User: The target, the chemotaxis protein CheW from Methanomicrobiales, presents strands and helices where charged and greasy side chains lie close together. How can a nanobody cover the greasy ones without stranding the charges?

Target: MHDVVEFALGKENYALDIEYAREIVEMMPITPIPRAPHYLKGIINLRGEITNILDINQMLGISASTEFGGKKIIILSPEACGGENIGIIVDDVYSVIQIHEADIEHLGDSITELSGYIKGILQVSGRGLTEKKDEKNLLIWIDIYRLLSDLLGE

Starting nanobody: QVKLQESGGGLVQPGESLTLSCAVSVRDMSKMLMGWYRQAPGKQREMVASITMSGRTRYLDSVKGRFTVSRDNTKNTVKLQMNSLKPEDTAIYYCNAREFYEGTISEYWGQGTQVTVSS

A model of the two together, with the target as the first chain:
């Protein structure tokens, strides 16, 4: 049994482990950092705390949504990133869902090696407002901890 | 109005045990991610243990094997069993709750309880 946060990024739905989500905030102006790596969108001041805002679309090889407004930032738990204040930009956040082991489709070893940030594919019964076409909704389960560890140079 | 109240802190000798308890003033705690954090003087607050709605637990490496977090959703309580206490475990311990509702997360903190392990 796993508890995950369901969110939208590009044209697909994703999940990350709930332990890594601290807060969800509305999109706000981001201050760019000159010469920052491509994944570092910039910083925000969140209630007096400087928070690094990451764009993970390119790390996952996906296109950003062309829809603007309504975007969210998932503020990650500091323990996921060595105490750093980190947020990721997502298109929307839907819900927290529980996933049984039987509903997890693990990627093959060769596919897992090529996509080191994907823990598997989650099959869920129709849930939320965005599940209109599929008999089972598919969520791409990301390993946010590993993704952040690689980005932060560990 | 979610309120968290910690209890069970105190002064102990090295090697002794304490049980911290957190009472959560809600109708149903089963949809909350619960955790224990600590802050020693002059240090940043750090996660000590967490327990999900499904009962999965995570621990700070330095306390793994010594501390055990548990939850009782019928009593709306979370406990931290602290065994083999060391002077470096001295800190204020805080109960934390995160509640997910309609695409948002609300976070709540207790006032903290002091744990002192004599050197």
């Amino acid at each position: 049994m796993h508890d995950v946060v369901e969110f939208a990024l590009g044209k697909e739905n994703y999940a990350l482990d709930i332990e890594y989500a601290r807060e969800i905030v509305e999109m706000m102006p981001i201050t760019p950092i000159p010469r920052a790596p491509h994944y570092l969108k910039g910083i925000i001041n969140l209630r007096g705390e400087i928070t690094n805002i990451l764009d993970i679309n390119q790390m996952l090889g996906i296109s950003a949504s062309t829809e603007f407004g309504g975007k969210k930032i998932i503020i990650l738990s500091p323990e996921a990133c060595g105490g750093e204040n980190i947020g990721i930009i997502v298109d929307d956040v839907y819900s927290v869902i529980q996933i049984h082991e039987a509903d997890i489709e693990h990627l093959g070893d060769s596919i897992t090696e090529l996509s080191g940030y994907i823990k598997g594919i989650l099959q869920v019964s129709g849930r939320g407002l965005t599940e209109k076409k599929d008999e089972k909704n598919l969520l791409i389960w990301i390993d946010i901890y590993r993704l952040l560890s690689d980005l932060l140079g560990e | 109005q979610v309120k968290l109240q910690e209890s069970g802190g105190g002064l102990v000798q090295p090697g002794e045990s304490l049980t911290l308890s957190c009472a959560v003033s809600v109708r149903d705690m089963s949809k909350m991610l619960m955790g224990w954090y600590r802050q020693a003087p002059g240090k940043q607050r750090e996660m000590v243990a967490s327990i999900t709605m499904s009962g999965r637990t995570r621990y700070l490496d330095s306390v793994k094997g010594r501390f055990t977090v548990s939850r009782d959703n019928t009593k709306n309580t979370v406990k931290l069993q602290m065994n083999s206490l060391k002077p470096e475990d001295t800190a204020i311990y805080y109960c934390n709750a995160r509640e997910f509702y309609e695409g948002t997360i609300s976070e709540y903190w207790g006032q903290g309880t002091q744990v002192t392990v004599s050197s």

Expert: Burying hydrocarbon is generally favourable, but a polar group that loses its water needs another partner. Here the nanobody faces that mixture mainly with its CDR2 and CDR3 loops. All structures and binding effects discussed are computed, not measured.

User: I'll number each chain sequentially and compare each swap with the working design, the best so far. The first trial is T52→I. This CDR2 threonine hydrogen-bonds to target D3 and rests against I18. How would you characterise the impact on the bound state?

Expert: It is predicted to be greatly destabilised, with no reliable pose. Isoleucine keeps the branching but lacks the hydroxyl, probably depriving D3 of a partner.

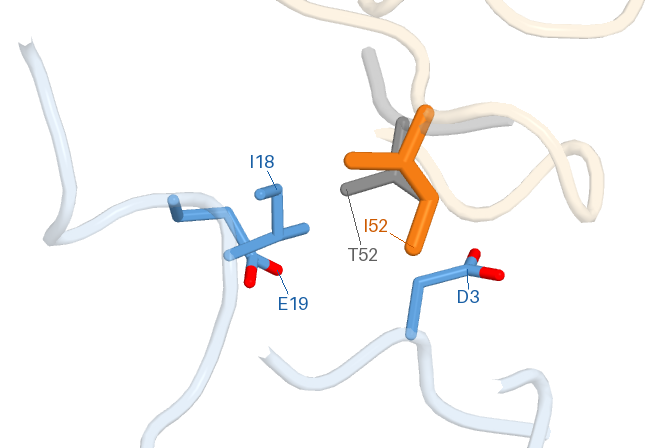
T52→I near target D3, I18 and E19, with the old side chain gray, the new one orange and target residues blue. Each close-up shows one of several predicted models, with close polar atoms joined by dashes; the text goes by what most predictions agree on, which may be fewer bonds.

User: Binder S54, also in CDR2, touches target M1 and hydrogen-bonds to D3 and Q98. Does S54→R improve or worsen binding?

Expert: It worsens predicted binding sharply, and no convincing complex forms. Arginine could pair with an aspartate, but is probably too long for serine's close-range bonds.

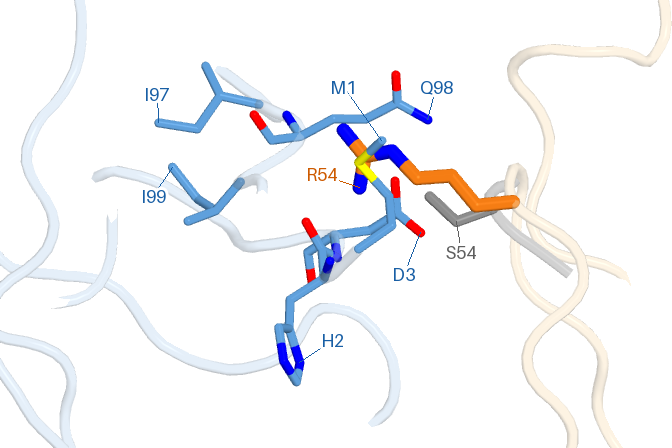
S54→R laid onto the earlier design's pose, near target M1, D3 and Q98.

User: In CDR3, G103 only grazes target I24, V93 and Y94. Verdict on G103→A?

Expert: Neutral, as modelled. The methyl settles against V93 and Y94, apparently adding too little to matter. Glycine stays.

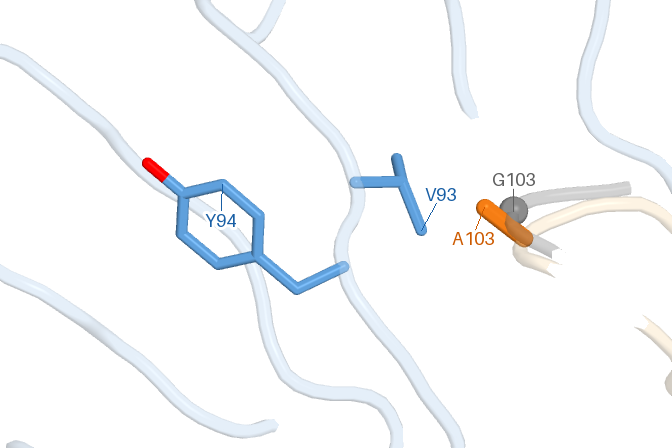
G103→A beside target V93 and Y94.

User: What does G103→N, putting an amide at that same loose contact, do to the bound state?

Expert: It is predicted to be essentially unaltered. Asparagine brushes target I24, K72, V93 and Y94, seemingly finding no firm partner.

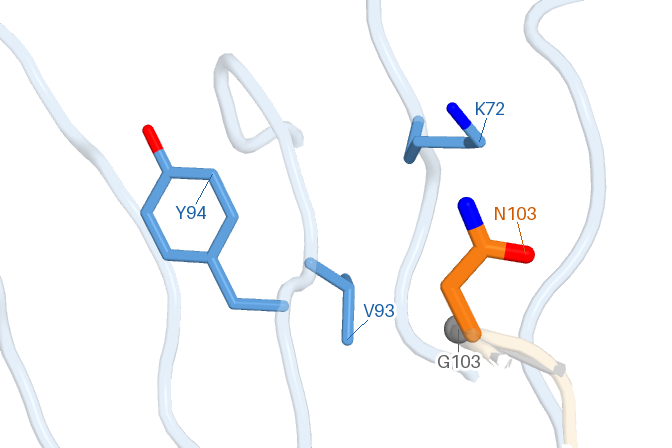
G103→N beside target K72, V93 and Y94.

User: CDR2's M53 lies against target D3 and I18. Can you tell me whether M53→K helps or hurts?

Expert: It hurts badly in the prediction, leaving no dependable pose. Despite the nearby aspartate, placing a charge against greasy I18 is probably costly.

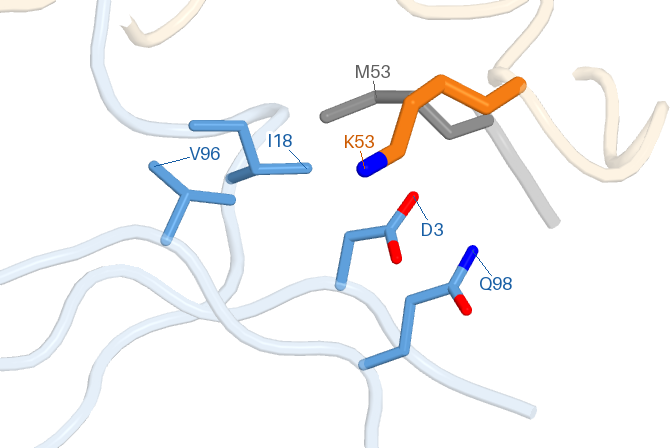
M53→K among target D3, I18, V96 and Q98.

User: Binder R98, in CDR3, leans on target R22 and hydrogen-bonds to S77 and the backbone of A21. Verdict on R98→Y?

Expert: Neutral by prediction, so arginine stays. However, the nanobody docks differently, with tyrosine against target V96, so this says little about whether tyrosine suits the original site.

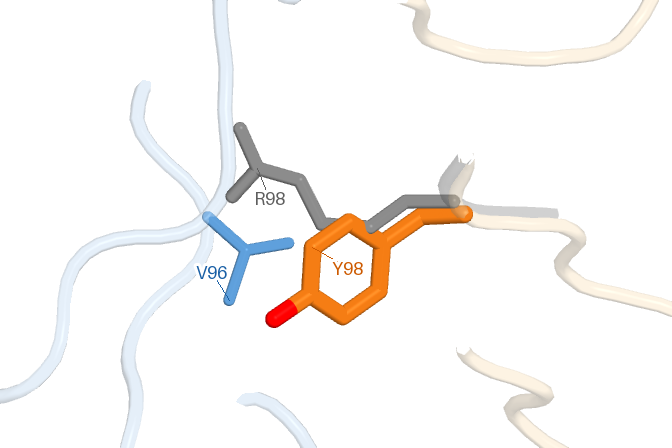
R98→Y near target V96, with the old binder laid onto the new pose.

User: Back to binder S54 and its bonds to target D3 and Q98. How does S54→N affect the bound state?

Expert: The model has it strongly destabilised, without a credible pose. Even a modest polar replacement fares poorly, suggesting that serine's size and hydroxyl geometry matter.

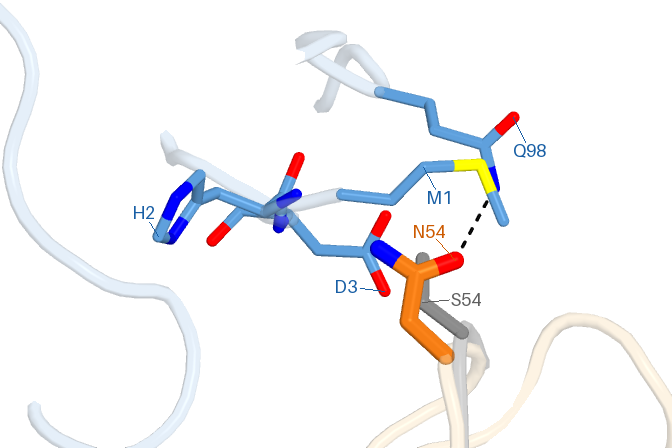
S54→N near target M1, H2, D3 and Q98.

User: CDR3's F100 sits against target V5, I18, A21 and V96. Does F100→Q improve or worsen binding?

Expert: Predicted binding is far worse, and no pose is trustworthy. Those neighbours are all nonpolar, so an amide probably covers them poorly while giving up its water.

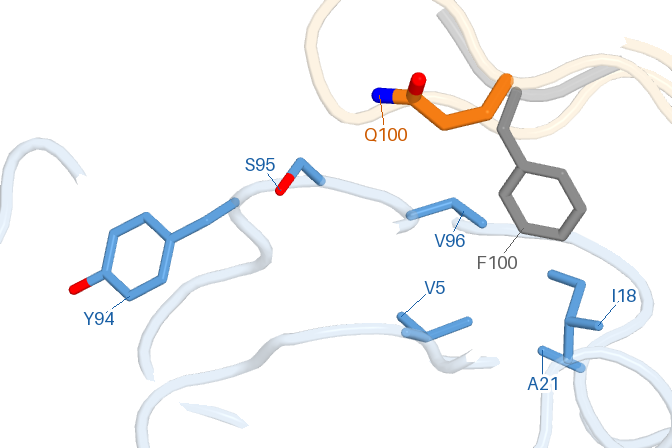
F100→Q among target V5, I18, A21 and V96.

User: Verdict on R98→K, again replacing the arginine that contacts target A21, R22 and S77?

Expert: Computationally neutral, and not kept. Lysine retains the R22 contact and S77 bond but loses the bond to A21's backbone, which therefore looks dispensable.

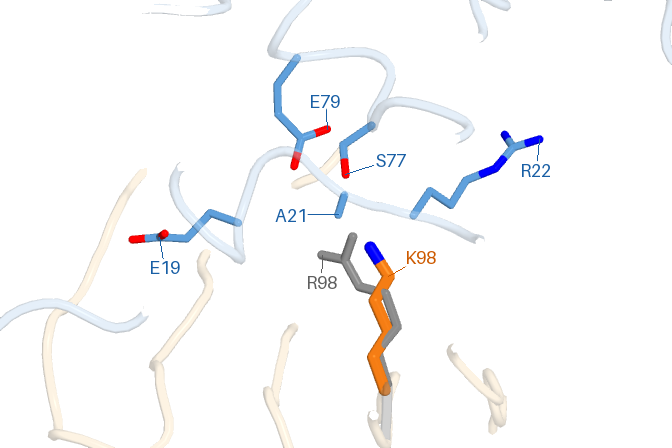
R98→K near target A21, R22 and S77.

User: How would you describe the effect of G103→M, where glycine skims target I24, V93 and Y94?

Expert: The bound state is predicted to be destabilised, and its pose becomes uncertain. Since alanine and asparagine are tolerated, methionine may simply be too long.

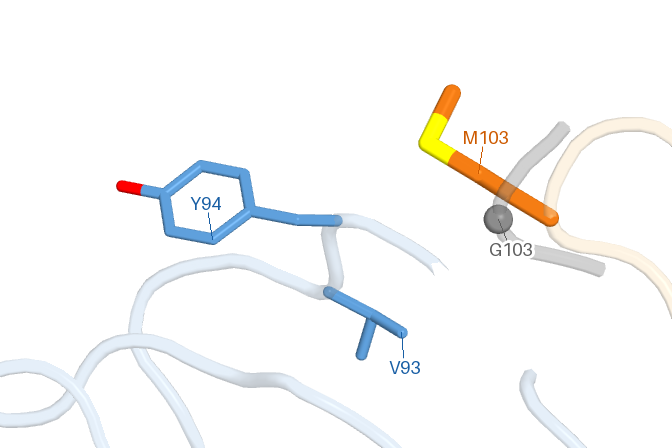
G103→M beside target V93 and Y94.

User: Next door in CDR3, T104 scarcely reaches target I24. Does T104→L help or hurt?

Expert: It improves predicted binding greatly, and this becomes the working design. Leucine nestles against target I24, V25, E26 and K72, probably burying nonpolar surface that threonine cannot reach, including the hydrocarbon stems of the charged pair.

The interface also shifts. Binder L33 gains contact with target I18 and E19, and binder S54 packs against target Q98. Meanwhile, binder M47, R56 and F100 lose their packing with target E79, H2 and V5, respectively.

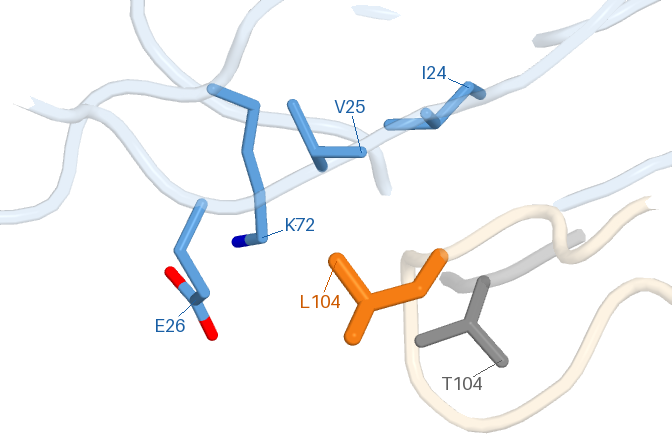
T104→L among target I24, V25, E26 and K72.

User: So L33, in CDR1, now touches target I18 and E19. Verdict on L33→Y?

Expert: Predicted to be beneficial, so Y33 joins L104 in the working design. Tyrosine lies against E19 alone, and binder R98 loses its bond to target S77. A more polar side chain may suit the glutamate, but the contacts don't explain the gain.

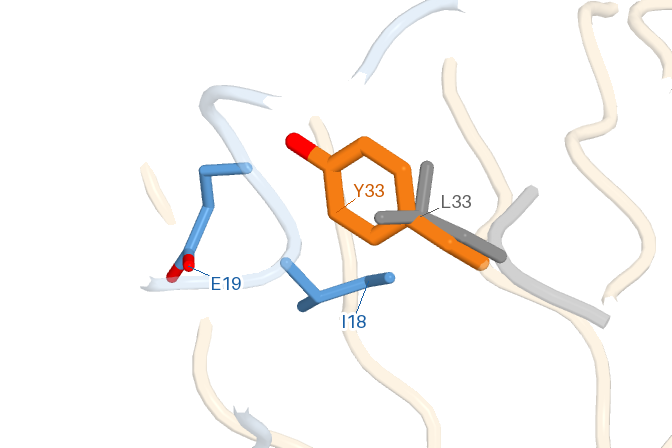
L33→Y beside target I18 and E19.

User: What is the impact of L104→G, removing the side chain that meets target I24, V25, E26 and K72?

Expert: The modelled bound state is heavily destabilised, with no clear pose. Glycine presumably leaves that patch uncovered and may loosen the loop.

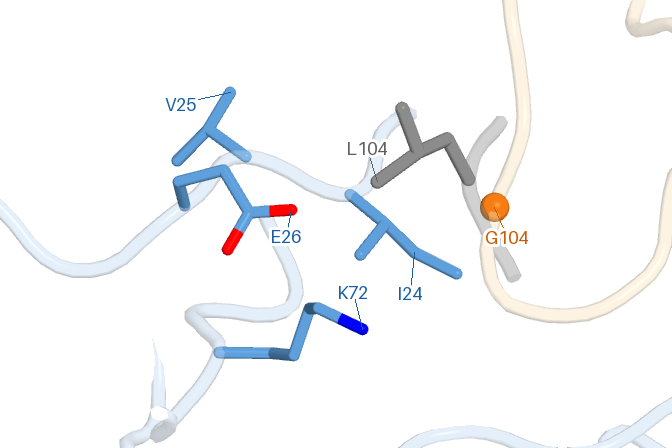
L104→G near target I24, V25, E26 and K72.

User: Binder R98 now hydrogen-bonds to target E19's backbone and still leans on R22. Is R98→H better or worse for binding?

Expert: Far worse, by prediction, and no reliable pose emerges. Histidine may lack the reach of arginine or lysine. Tyrosine's neutral result came with different docking, and both earlier swaps were in the starting design, so the comparison is loose.

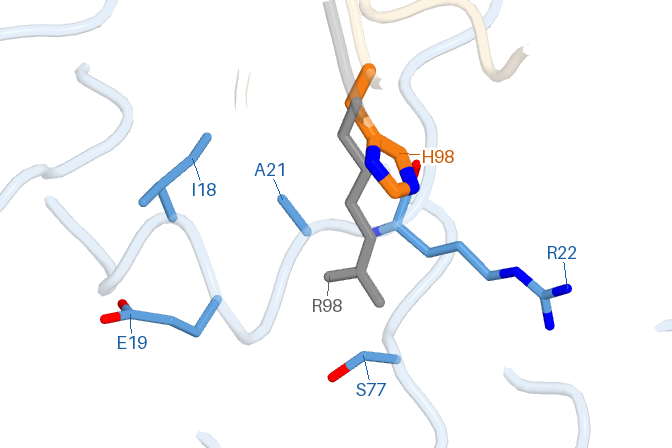
R98→H near target E19, R22 and S77.

User: Verdict on L104→T, restoring threonine where leucine meets target I24, V25, E26 and K72?

Expert: Strongly detrimental in the model. Threonine only grazes I24. Binder I105 gains contact with target A21 but loses its backbone-to-backbone hydrogen bond with I24. Binder S54's packing on target Q98 and binder R98's bond to target E19 also go. Leucine therefore seems to help seat the wider interface.

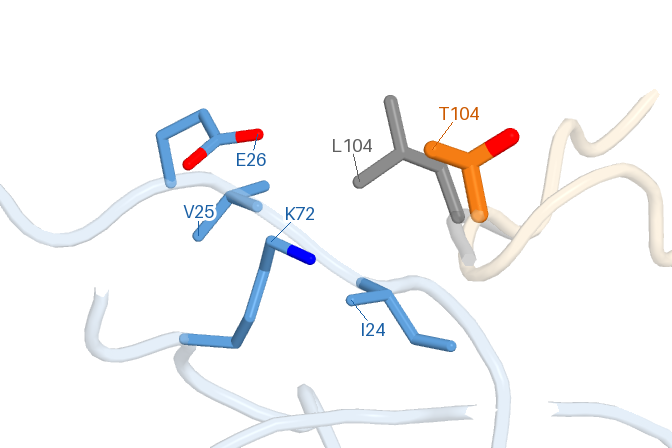
L104→T near target I24, V25, E26 and K72.

User: Binder Y33 rests on target E19. How does Y33→F affect the bound state?

Expert: It is predicted to be destabilised, although phenylalanine touches both I18 and E19, and binder R56 gains a hydrogen bond to target M1's backbone. Tyrosine outperforms both leucine and phenylalanine, pointing to its hydroxyl, though no hydrogen bond from that group is evident.

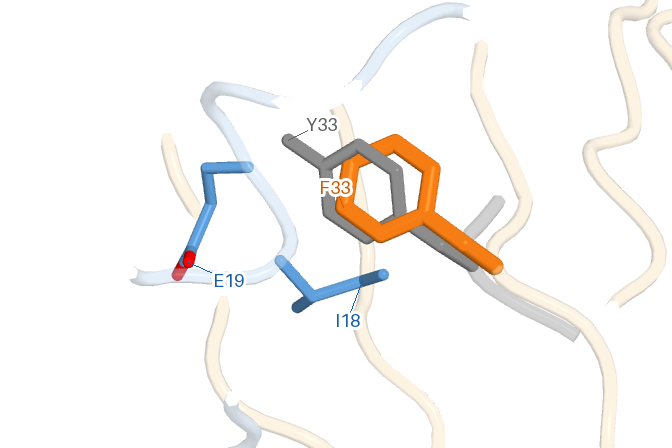
Y33→F beside target I18 and E19.

User: CDR2's R58 lies against target E19 and forms a salt bridge with it. Does R58→K improve or worsen binding?

Expert: Neither; the prediction looks neutral, and arginine stays. Lysine hardly reaches E19, suggesting the bridge contributes little, perhaps because water competes for both charges.

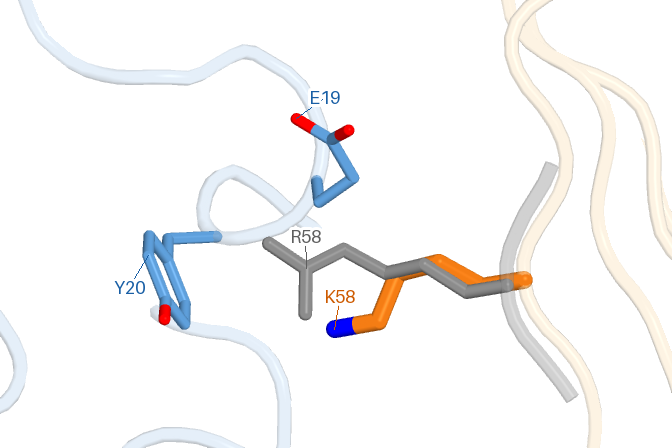
R58→K near target E19 and Y20.

User: Which design comes out best overall?

Expert: The one carrying T104→L and L33→Y. It is predicted to bind far better than the start, with a confidently modelled interface.

Final nanobody: QVKLQESGGGLVQPGESLTLSCAVSVRDMSKMYMGWYRQAPGKQREMVASITMSGRTRYLDSVKGRFTVSRDNTKNTVKLQMNSLKPEDTAIYYCNAREFYEGLISEYWGQGTQVTVSS

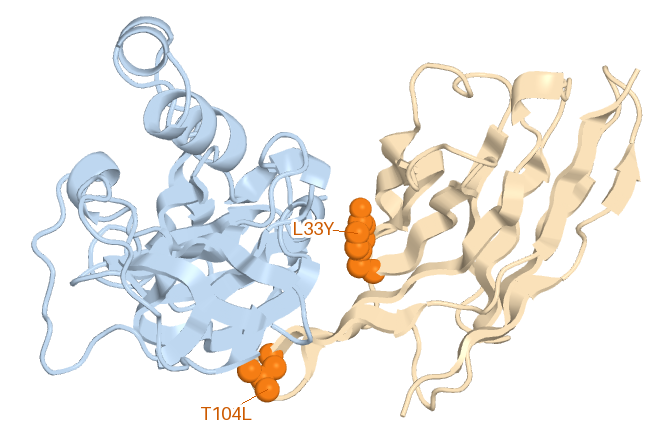
The final complex, with the target pale blue, the binder pale orange and the side chains that differ from the start as orange spheres.

User: What does this target want from a binder?

Expert: The predictions favor nonpolar anchors combined with short, well-placed hydrogen bonds. In CDR3, that means leucine at 104 against target I24, V25, E26 and K72, beside the backbone bond from binder I105 to target I24. It also means a hydrophobic residue such as phenylalanine at 100, which ends up against target V93, S95 and V96.

In CDR2, they favor the small hydroxyl side chains of T52 and S54 facing target D3, with uncharged M53 against target I18 and V96. Near target E19, they prefer tyrosine at binder position 33 and a long, basic residue at 98, while 58 accepts arginine or lysine.

The swaps they disfavor are those that remove the hydroxyls at binder positions 33 or 52, enlarge 54, put polar side chains at 53 or 100, shrink 104, or introduce histidine at 98 or methionine at 103.